# A minibinder against an Endozoicomonas rhodanese domain

The binder covered a patchwork of helices and loops on a rhodanese domain-containing protein from Endozoicomonas, where nonpolar side chains lay among scattered charges. All structures and outcomes described here were computed from models of the interface, not measured.

Target sequence: MFGTWFKDPRMMACALIMFSATALACDDASMGDRLAAYNQHYPAISYPALRKAMDAGEVFIIDSNKAETFSNGHLPGAYSLVDRDNLKNKLPTLKNYPIVVYCGGPQCPSWFAGADFAVAQGYTNIMHYKGGLKDWKEQGDTLASGKN

Starting minibinder, 83 residues: MPSIEEIVYALAERRGIPIESVVADYDENKLTITLANGNVIVLYYDEENDLVLDDSVDGDYQEDSFEFHMLFMEYMRRYRRAQ

In silico complex, binder last:
Amino acid sequence: MFGTWFKDPRMMACALIMFSATALACDDASMGDRLAAYNQHYPAISYPALRKAMDAGEVFIIDSNKAETFSNGHLPGAYSLVDRDNLKNKLPTLKNYPIVVYCGGPQCPSWFAGADFAVAQGYTNIMHYKGGLKDWKEQGDTLASGKN
Amino acid sequence: MPSIEEIVYALAERRGIPIESVVADYDENKLTITLANGNVIVLYYDEENDLVLDDSVDGDYQEDSFEFHMLFMEYMRRYRRAQ
Repeated sequence: MFGTWFKDPRMMACALIMFSATALACDDASMGDRLAAYNQHYPAISYPALRKAMDAGEVFIIDSNKAETFSNGHLPGAYSLVDRDNLKNKLPTLKNYPIVVYCGGPQCPSWFAGADFAVAQGYTNIMHYKGGLKDWKEQGDTLASGKN
Repeated sequence: MPSIEEIVYALAERRGIPIESVVADYDENKLTITLANGNVIVLYYDEENDLVLDDSVDGDYQEDSFEFHMLFMEYMRRYRRAQ
């Protein structure tokens, strides 16, 4: 899925002059393209839909926060993106199994790393919980703590 | 290779994003961007997993967090290759 960005002449030109602040700054046009691709590719899931899927045992959840944040509180049953070996060992066998990625809140971009990881492992049914930990707390729902 | 601070300031200038300060902590792999409105973006590079993660305290981020997140990720990937 990254072929068009890798083959983009603007990206190739920036890579060739990547040792200047101007060269890296010219990548902001391709970053706008990346954001649009992520938003189009990974639909949002609402709190009620996520809660329903969790209650049914029909979703795999990846927490895209740093290890300390995960230990302090994460969605029940979520697996930490930064505990990579544990996460890989627990991934569902079916590659179209629903995967939900999240991080701290509505503007947090770290869920993109969770989505990229899931794609790299071959998964095809990936959603993001845009509200993240912030919305979960505002809903008054229970957080798990510690390592998974 | 220019510093991550120089690159952040260049992006902010190009995009019209008012920045109060940029602080890089190379020992902790952290980048702290304080916006002129007082909001703070904290980014952490997890070298072991090759990931940039938002490390902001309360989880509330500004509209521009995506652009700085992706910039920092691209910078760190290029920095690793140059090693």

At the outset, the binder's helix 1 lay along target Ala21 to Asp28. Strand 4 and the following loop reached target Lys66, Leu81 and Gly104 to Ser110, while helix 2 covered target Met31, Pro109 and Phe112.

Edits always refer to the binder. Each mutant was made from the baseline, the best design up to that point, and compared with it. Its edits were carried forward only if it became the new baseline.

## The helices and flanking loops

The mutant M1Q+R14L+Y61I+H69M was predicted to bind more weakly than the baseline. The original residues had met target Phe19, Ala25 and Asp28, the Gly104 loop, and Pro109 and Ser110, respectively. Leucine could not reproduce binder Arg14's salt bridge to Asp28 or its hydrogen bond to the Ala25 backbone. No reliable pose emerged, however, and no single edit could be blamed.

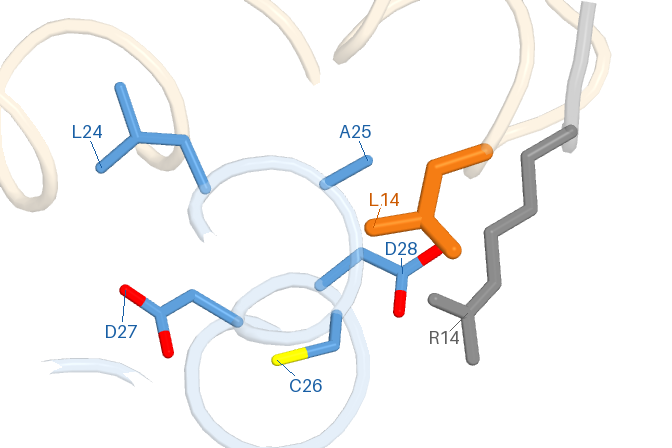
R14L, laid onto the earlier pose beside target Ala25 and Asp28, with the old side chain gray, the new one orange and target residues blue. These views use one predicted model apiece and draw its polar contacts as dashes; the text follows the consensus of the predictions, so the two can differ.

What E6L+I7Y+N49Q+E74Y did was reduce predicted binding. Binder Glu6 had no steady partner, Ile7 rested on target Ala21 and Leu24, and Asn49 hydrogen-bonded to target Val82 and Arg84. Binder Glu74 sat near the like charge of target Asp27, but any relief from removing it was hidden in a mutant whose placement was uncertain.

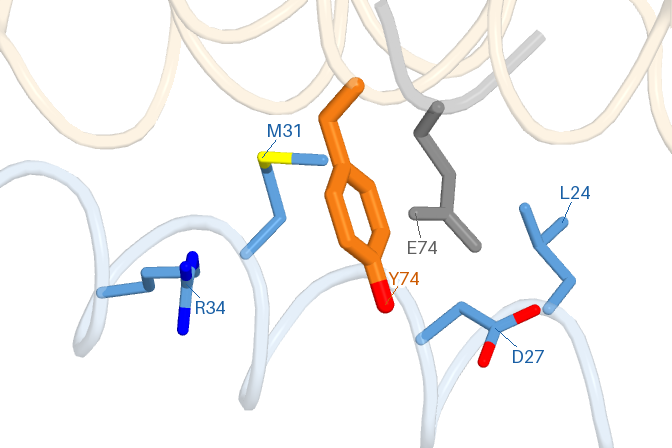
E74Y near target Leu24, Asp27, Met31 and Arg34.

With H69K alone, predicted binding suffered. Binder His69 in helix 2 had lain against target Pro109 and Ser110, and the lysine mutant found no dependable pose. A flat ring probably suited the proline surface better than a flexible, charged chain.

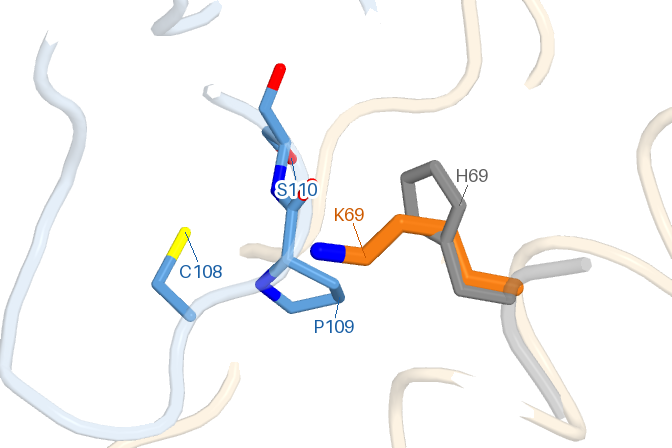
H69K, laid onto the earlier pose beside target Cys108, Pro109 and Ser110.

The computed verdict on L11F was essentially unchanged binding, and the baseline stayed. Binder Leu11 in helix 1 had only grazed target Ala25 and Asp28, and phenylalanine merely brushed Asp28. Elsewhere, binder Val57 reached target Thr69, while contacts with target Ser20, Ala21 and Leu24 were lost. Extra bulk at this edge apparently bought little.

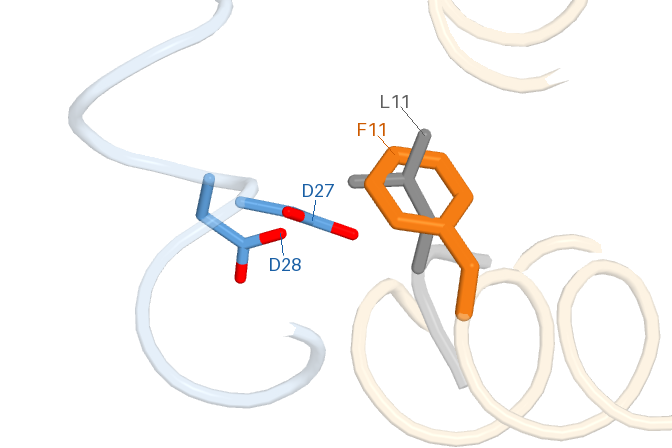
L11F beside target Asp27 and Asp28.

## Strand 4, helix 1 and the Pro109 surface

The L53F mutant was expected to bind more tightly, and it became the baseline. Binder Leu53 in strand 4 had touched only target Lys66, whereas phenylalanine also reached target Ser64, Asn65 and Val82. Binder Asp54 gained contact with target Pro109, although Asn49 lost its hydrogen bond to Val82 and its packing against Arg84. The broader ring seemed to fill space that leucine had left open.

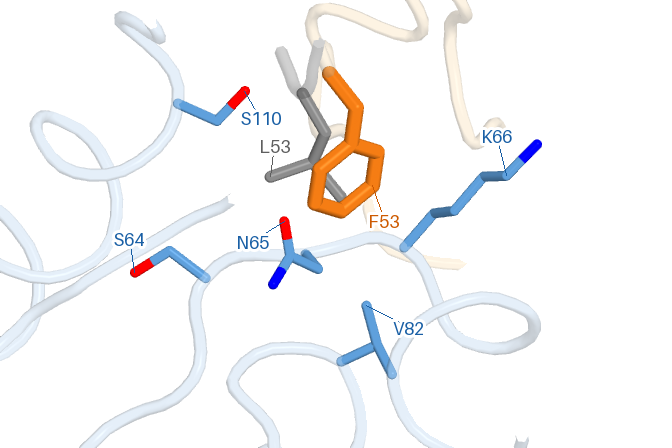
L53F among target Ser64, Asn65, Lys66 and Val82.

A10V+R14P was modelled as a weaker binder than the baseline. Binder Ala10 had lightly touched target Ala21 and Ala25, while Arg14 bonded to the backbone of target Ala25 and Cys26 and paired with Asp28. The mutant could not be placed reliably. Proline removed those polar groups and may have disturbed helix 1, though the valine could also have contributed.

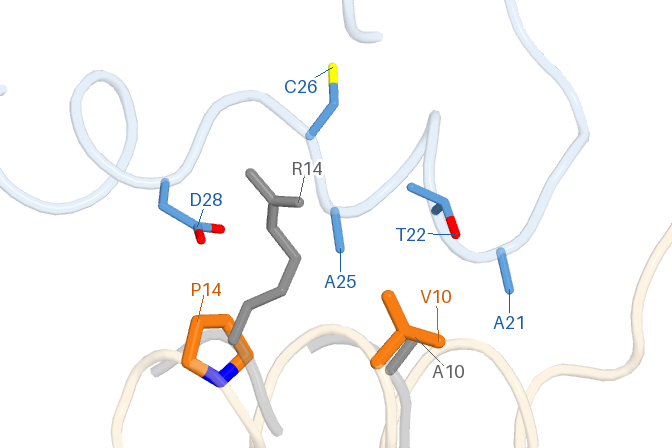
R14P and A10V, laid onto the earlier pose near target Ala21, Ala25, Cys26 and Asp28.

The effect of E6R+F66Y was to lower predicted binding. Binder position 6 had no steady contact either way. In helix 2, tyrosine kept Phe66's contacts with target Leu35, Pro109 and Phe112 but lost Arg34. Binder Pro2 also left target Phe19, and Arg15 lost a hydrogen bond to target Asp28. A hydroxyl may have been unwelcome on this largely nonpolar patch, but it was not tested alone.

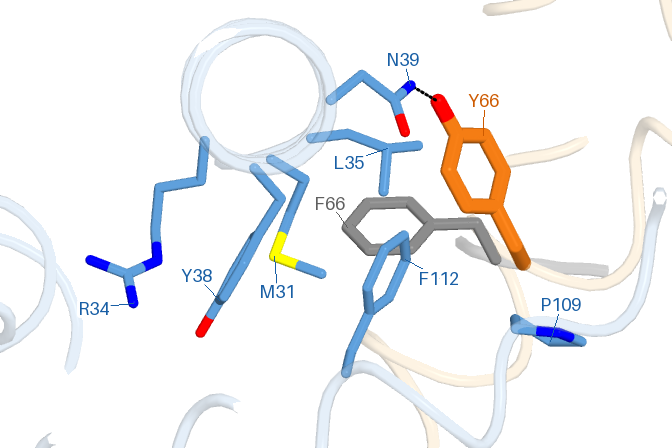
F66Y near target Arg34, Leu35, Pro109 and Phe112.

As for Y61Q, modelled binding declined. Binder Tyr61, in the loop before helix 2, had spread across target Gly104, Gly105, Gln107 and Cys108. With glutamine, the pose became uncertain. Glycines leave backbone exposed, and a broad ring plausibly covered it better than a slender amide could.

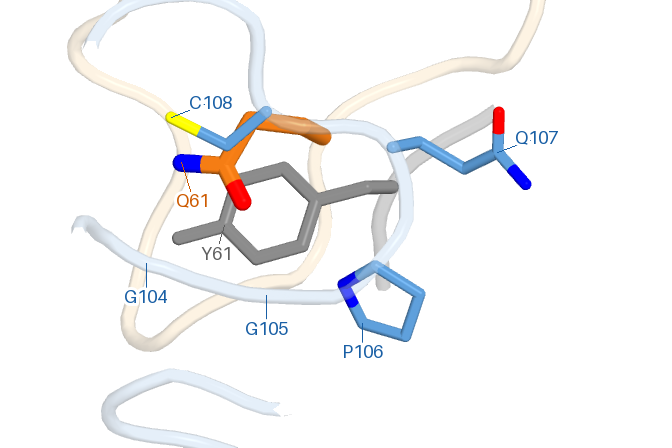
Y61Q beside the target loop from Gly104 to Cys108.

The predicted verdict on F53I+Q62Y+S65P+H69M was greatly reduced binding. Binder Phe53 had occupied the site between target Ser64 and Val82, Gln62 had skimmed target Gln107, and Ser65 and His69 both touched target Pro109. No trustworthy pose remained. Losing the rings at 53 and 69 was a plausible cause, but the edits could not be separated.

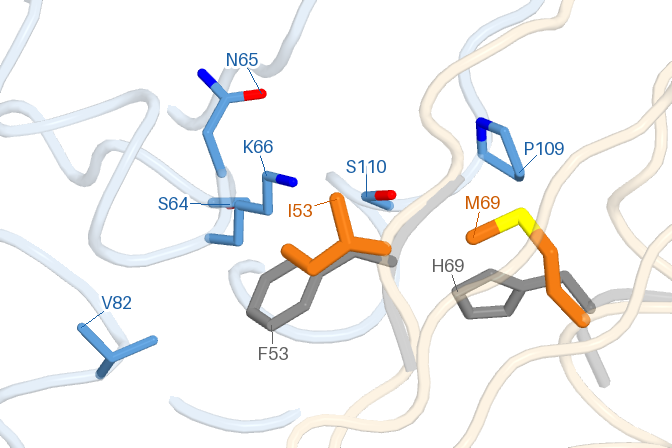
F53I and H69M, laid onto the earlier pose near target Ser64, Lys66, Val82 and Pro109.

One would expect the F53Y mutant to bind more weakly than the baseline. It added only a hydroxyl to the ring lying against target Ser64, Asn65, Lys66 and Val82, yet its placement was unreliable. The site may have lacked either room or a hydrogen-bond partner for that group.

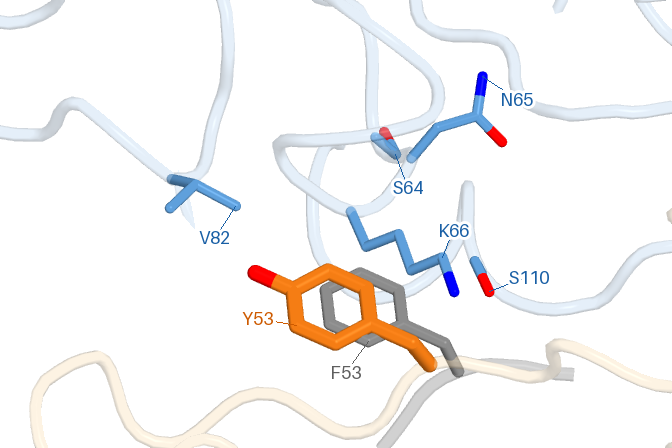
F53Y beside target Ser64, Asn65, Lys66 and Val82.

S65E was also predicted to weaken binding. Binder Ser65, near the beginning of helix 2, had sat against target Pro109, and the glutamate mutant did not settle into a credible pose. A longer, charged side chain probably fitted poorly against the nonpolar proline ring.

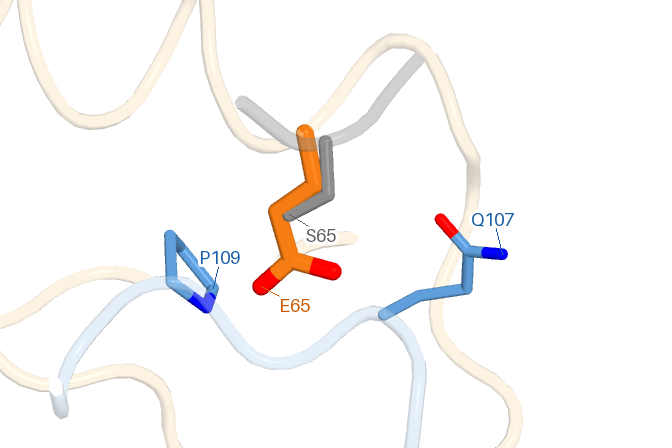
S65E near target Gln107 and Pro109.

What L51R+S65Y did was sharply reduce computed binding. Binder Leu51 in strand 4 had made a nonpolar contact with target Leu81, and Ser65 had touched target Pro109. The resulting pose was too uncertain to interpret. Arginine brought charge to a leucine contact and tyrosine brought bulk to a small residue's place, so either could have been costly.

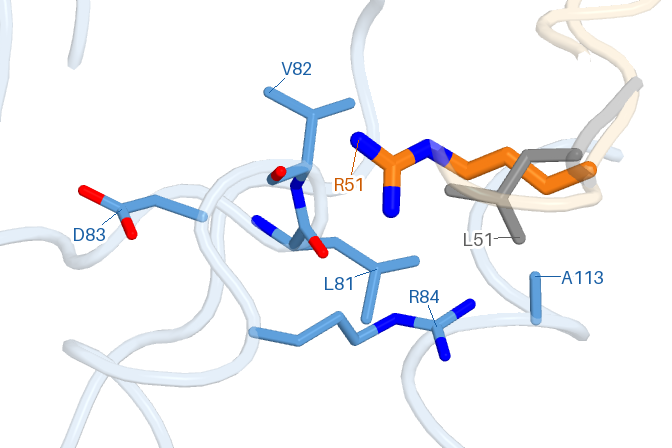
L51R, laid onto the earlier pose near target Leu81, Val82 and Arg84.

## Helix 2 and its neighbours

With P2A+F66P+E67R+H69Y, predicted binding improved greatly, and this mutant became the baseline. Binder Glu67 had only brushed target Met31, whereas arginine formed a salt bridge with target Asp28 and lay against Leu35. Binder Tyr69 extended histidine's contact with target Pro109 to Ser110 and Phe112.

Binder Pro66 kept target Pro109 and Phe112 but gave up Arg34 and Leu35. Ala2 held none of proline's contacts with target Phe19 to Ala21 steadily, and binder Arg14 and Arg15 each lost an interaction with Asp28. The new charge pair and wider ring may have outweighed these losses, though none of the edits was isolated.

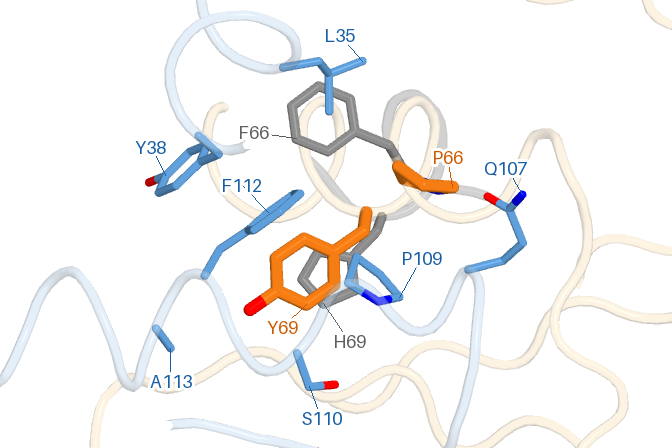
F66P and H69Y near target Leu35, Pro109, Ser110 and Phe112.

The modelled verdict on Q62S+M73E was improved binding, and both edits entered the baseline. Binder Ser62, like glutamine before it, only skimmed target Gln107. Met73 had no steady partner, and glutamate barely reached target Arg34. These contacts explained little. The gain may have been indirect, since binder Asp60 now formed a salt bridge with target Lys134 and Glu63 rested against Gln107.

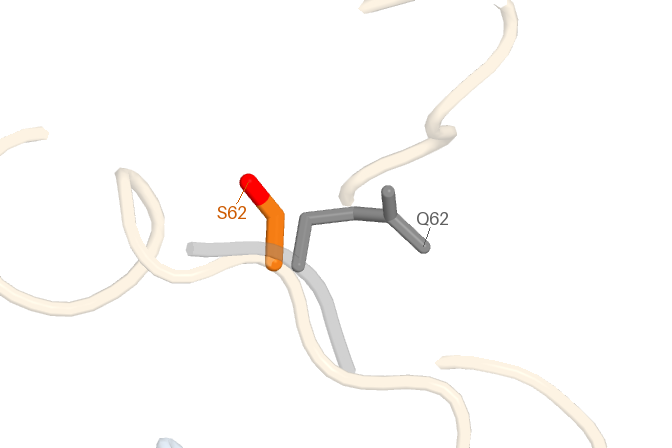
Q62S, with no target residue close enough to be drawn.

The S65E+P66F+R67Y+Y69K mutant was expected to bind less tightly than the baseline. It adopted a different pose, in which binder Glu65 left target Pro109 to pair with target Lys66. Binder Phe66 kept Pro109 but exchanged Leu35 and Phe112 for Met31 and Arg34.

Binder Tyr67 touched target Asp27 and bonded to the Met31 backbone, replacing arginine's bonds to Asp28 and contact with Leu35. Binder Lys69 only grazed target Ala113, abandoning Pro109, Ser110 and Phe112. The new contacts apparently did not compensate for the lost ones.

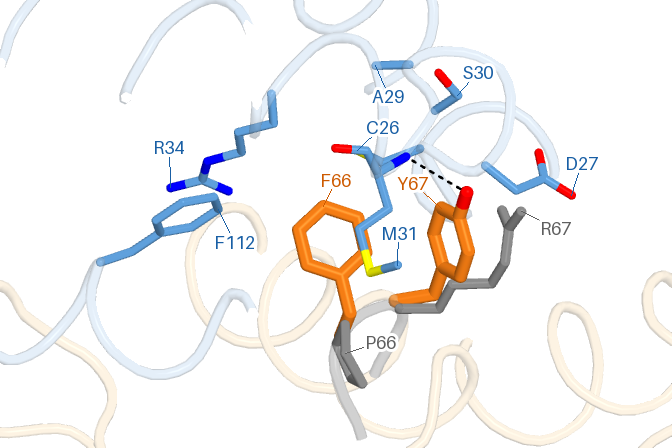
P66F and R67Y near target Asp27, Met31, Arg34 and Phe112, with the old binder laid onto the new pose.

## The Ala25 backbone and the Gly104–Ser110 stretch

R14K+D54V was predicted to bind far more weakly than the baseline. Binder Arg14 had rested on target Ala25 and hydrogen-bonded to its backbone, whereas lysine only brushed target Leu24 and Asp28. Binder Val54 preserved aspartate's contact with target Pro109 and its backbone bond to Ser110.

Elsewhere, the binder gained contacts with target Met18, Phe19 and Lys66 and lost others with Leu24, Tyr38 and Gln107. Positive charge alone seemed a poor substitute for arginine's guanidinium group, although a cost from removing Asp54's charge could not be excluded.

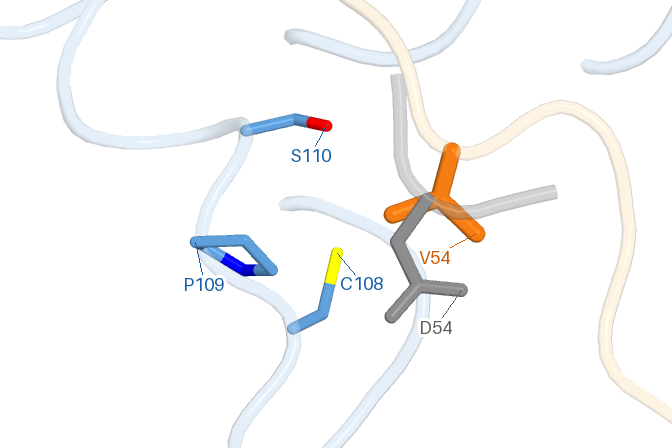
D54V beside target Cys108, Pro109 and Ser110.

The effect of Y61Q+A82L was a drop in predicted binding. Binder Gln61 retained target Gln107 but lost Gly104, Gly105 and Cys108. At the end of helix 2, Leu82 did not keep alanine's contact with target Phe19. The pose shifted, with binder Asp60 packing against target Lys134 while Glu63, Met70 and Leu71 left target Gln107, Tyr38 and Leu24, respectively. This agreed with the earlier result for Y61Q alone.

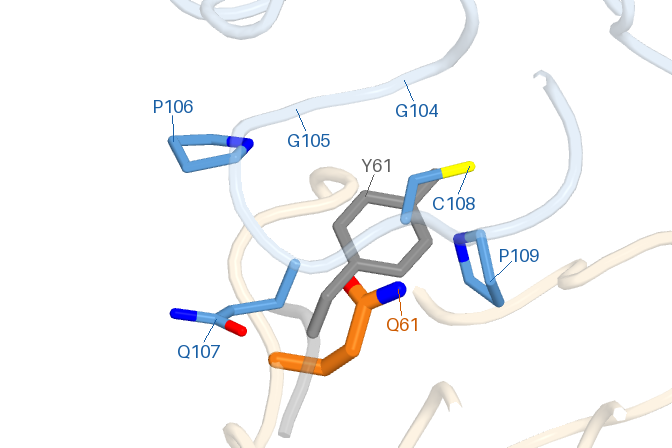
Y61Q beside target Gly104, Gly105, Gln107 and Cys108.

## The resulting interface

The best design carried P2A+L53F+Q62S+F66P+E67R+H69Y+M73E. It was predicted to bind far better than the start, with a confidently modelled interface. In that model, binder Ala2 did engage the target, through a backbone hydrogen bond to Phe19.

Final sequence: MASIEEIVYALAERRGIPIESVVADYDENKLTITLANGNVIVLYYDEENDLVFDDSVDGDYSEDSPRFYMLFEEYMRRYRRAQ

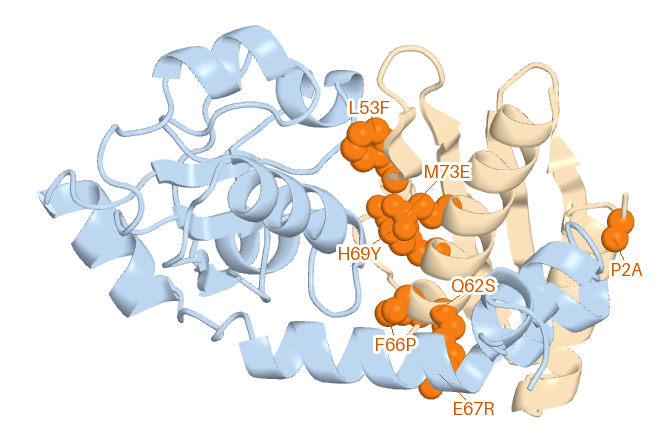
The whole final complex, with the target pale blue, the binder pale orange and side chains that differ from the start as orange spheres.

## What this target wants

The predictions favored rings at three binder positions. The firmest evidence, from single edits, supported phenylalanine at 53 against target Ser64 to Lys66 and Val82, and tyrosine at 61 across the Gly104 loop. At 69, the preference was for histidine or tyrosine against target Pro109, with tyrosine also reaching Phe112.

With less certainty, because the edits came in groups, they favored arginine at binder 14 for the target's Ala25 backbone, arginine at 67 for target Asp28, and leucine at 51 beside target Leu81. A small serine at binder 65 and proline at 66 sat against Pro109 in the best design, and Ser62 and Glu73 helped as a pair, perhaps indirectly.

The clearest things to avoid, according to the models, were a hydroxyl on the ring at binder 53, glutamine at 61, glutamate at 65 and lysine at 69.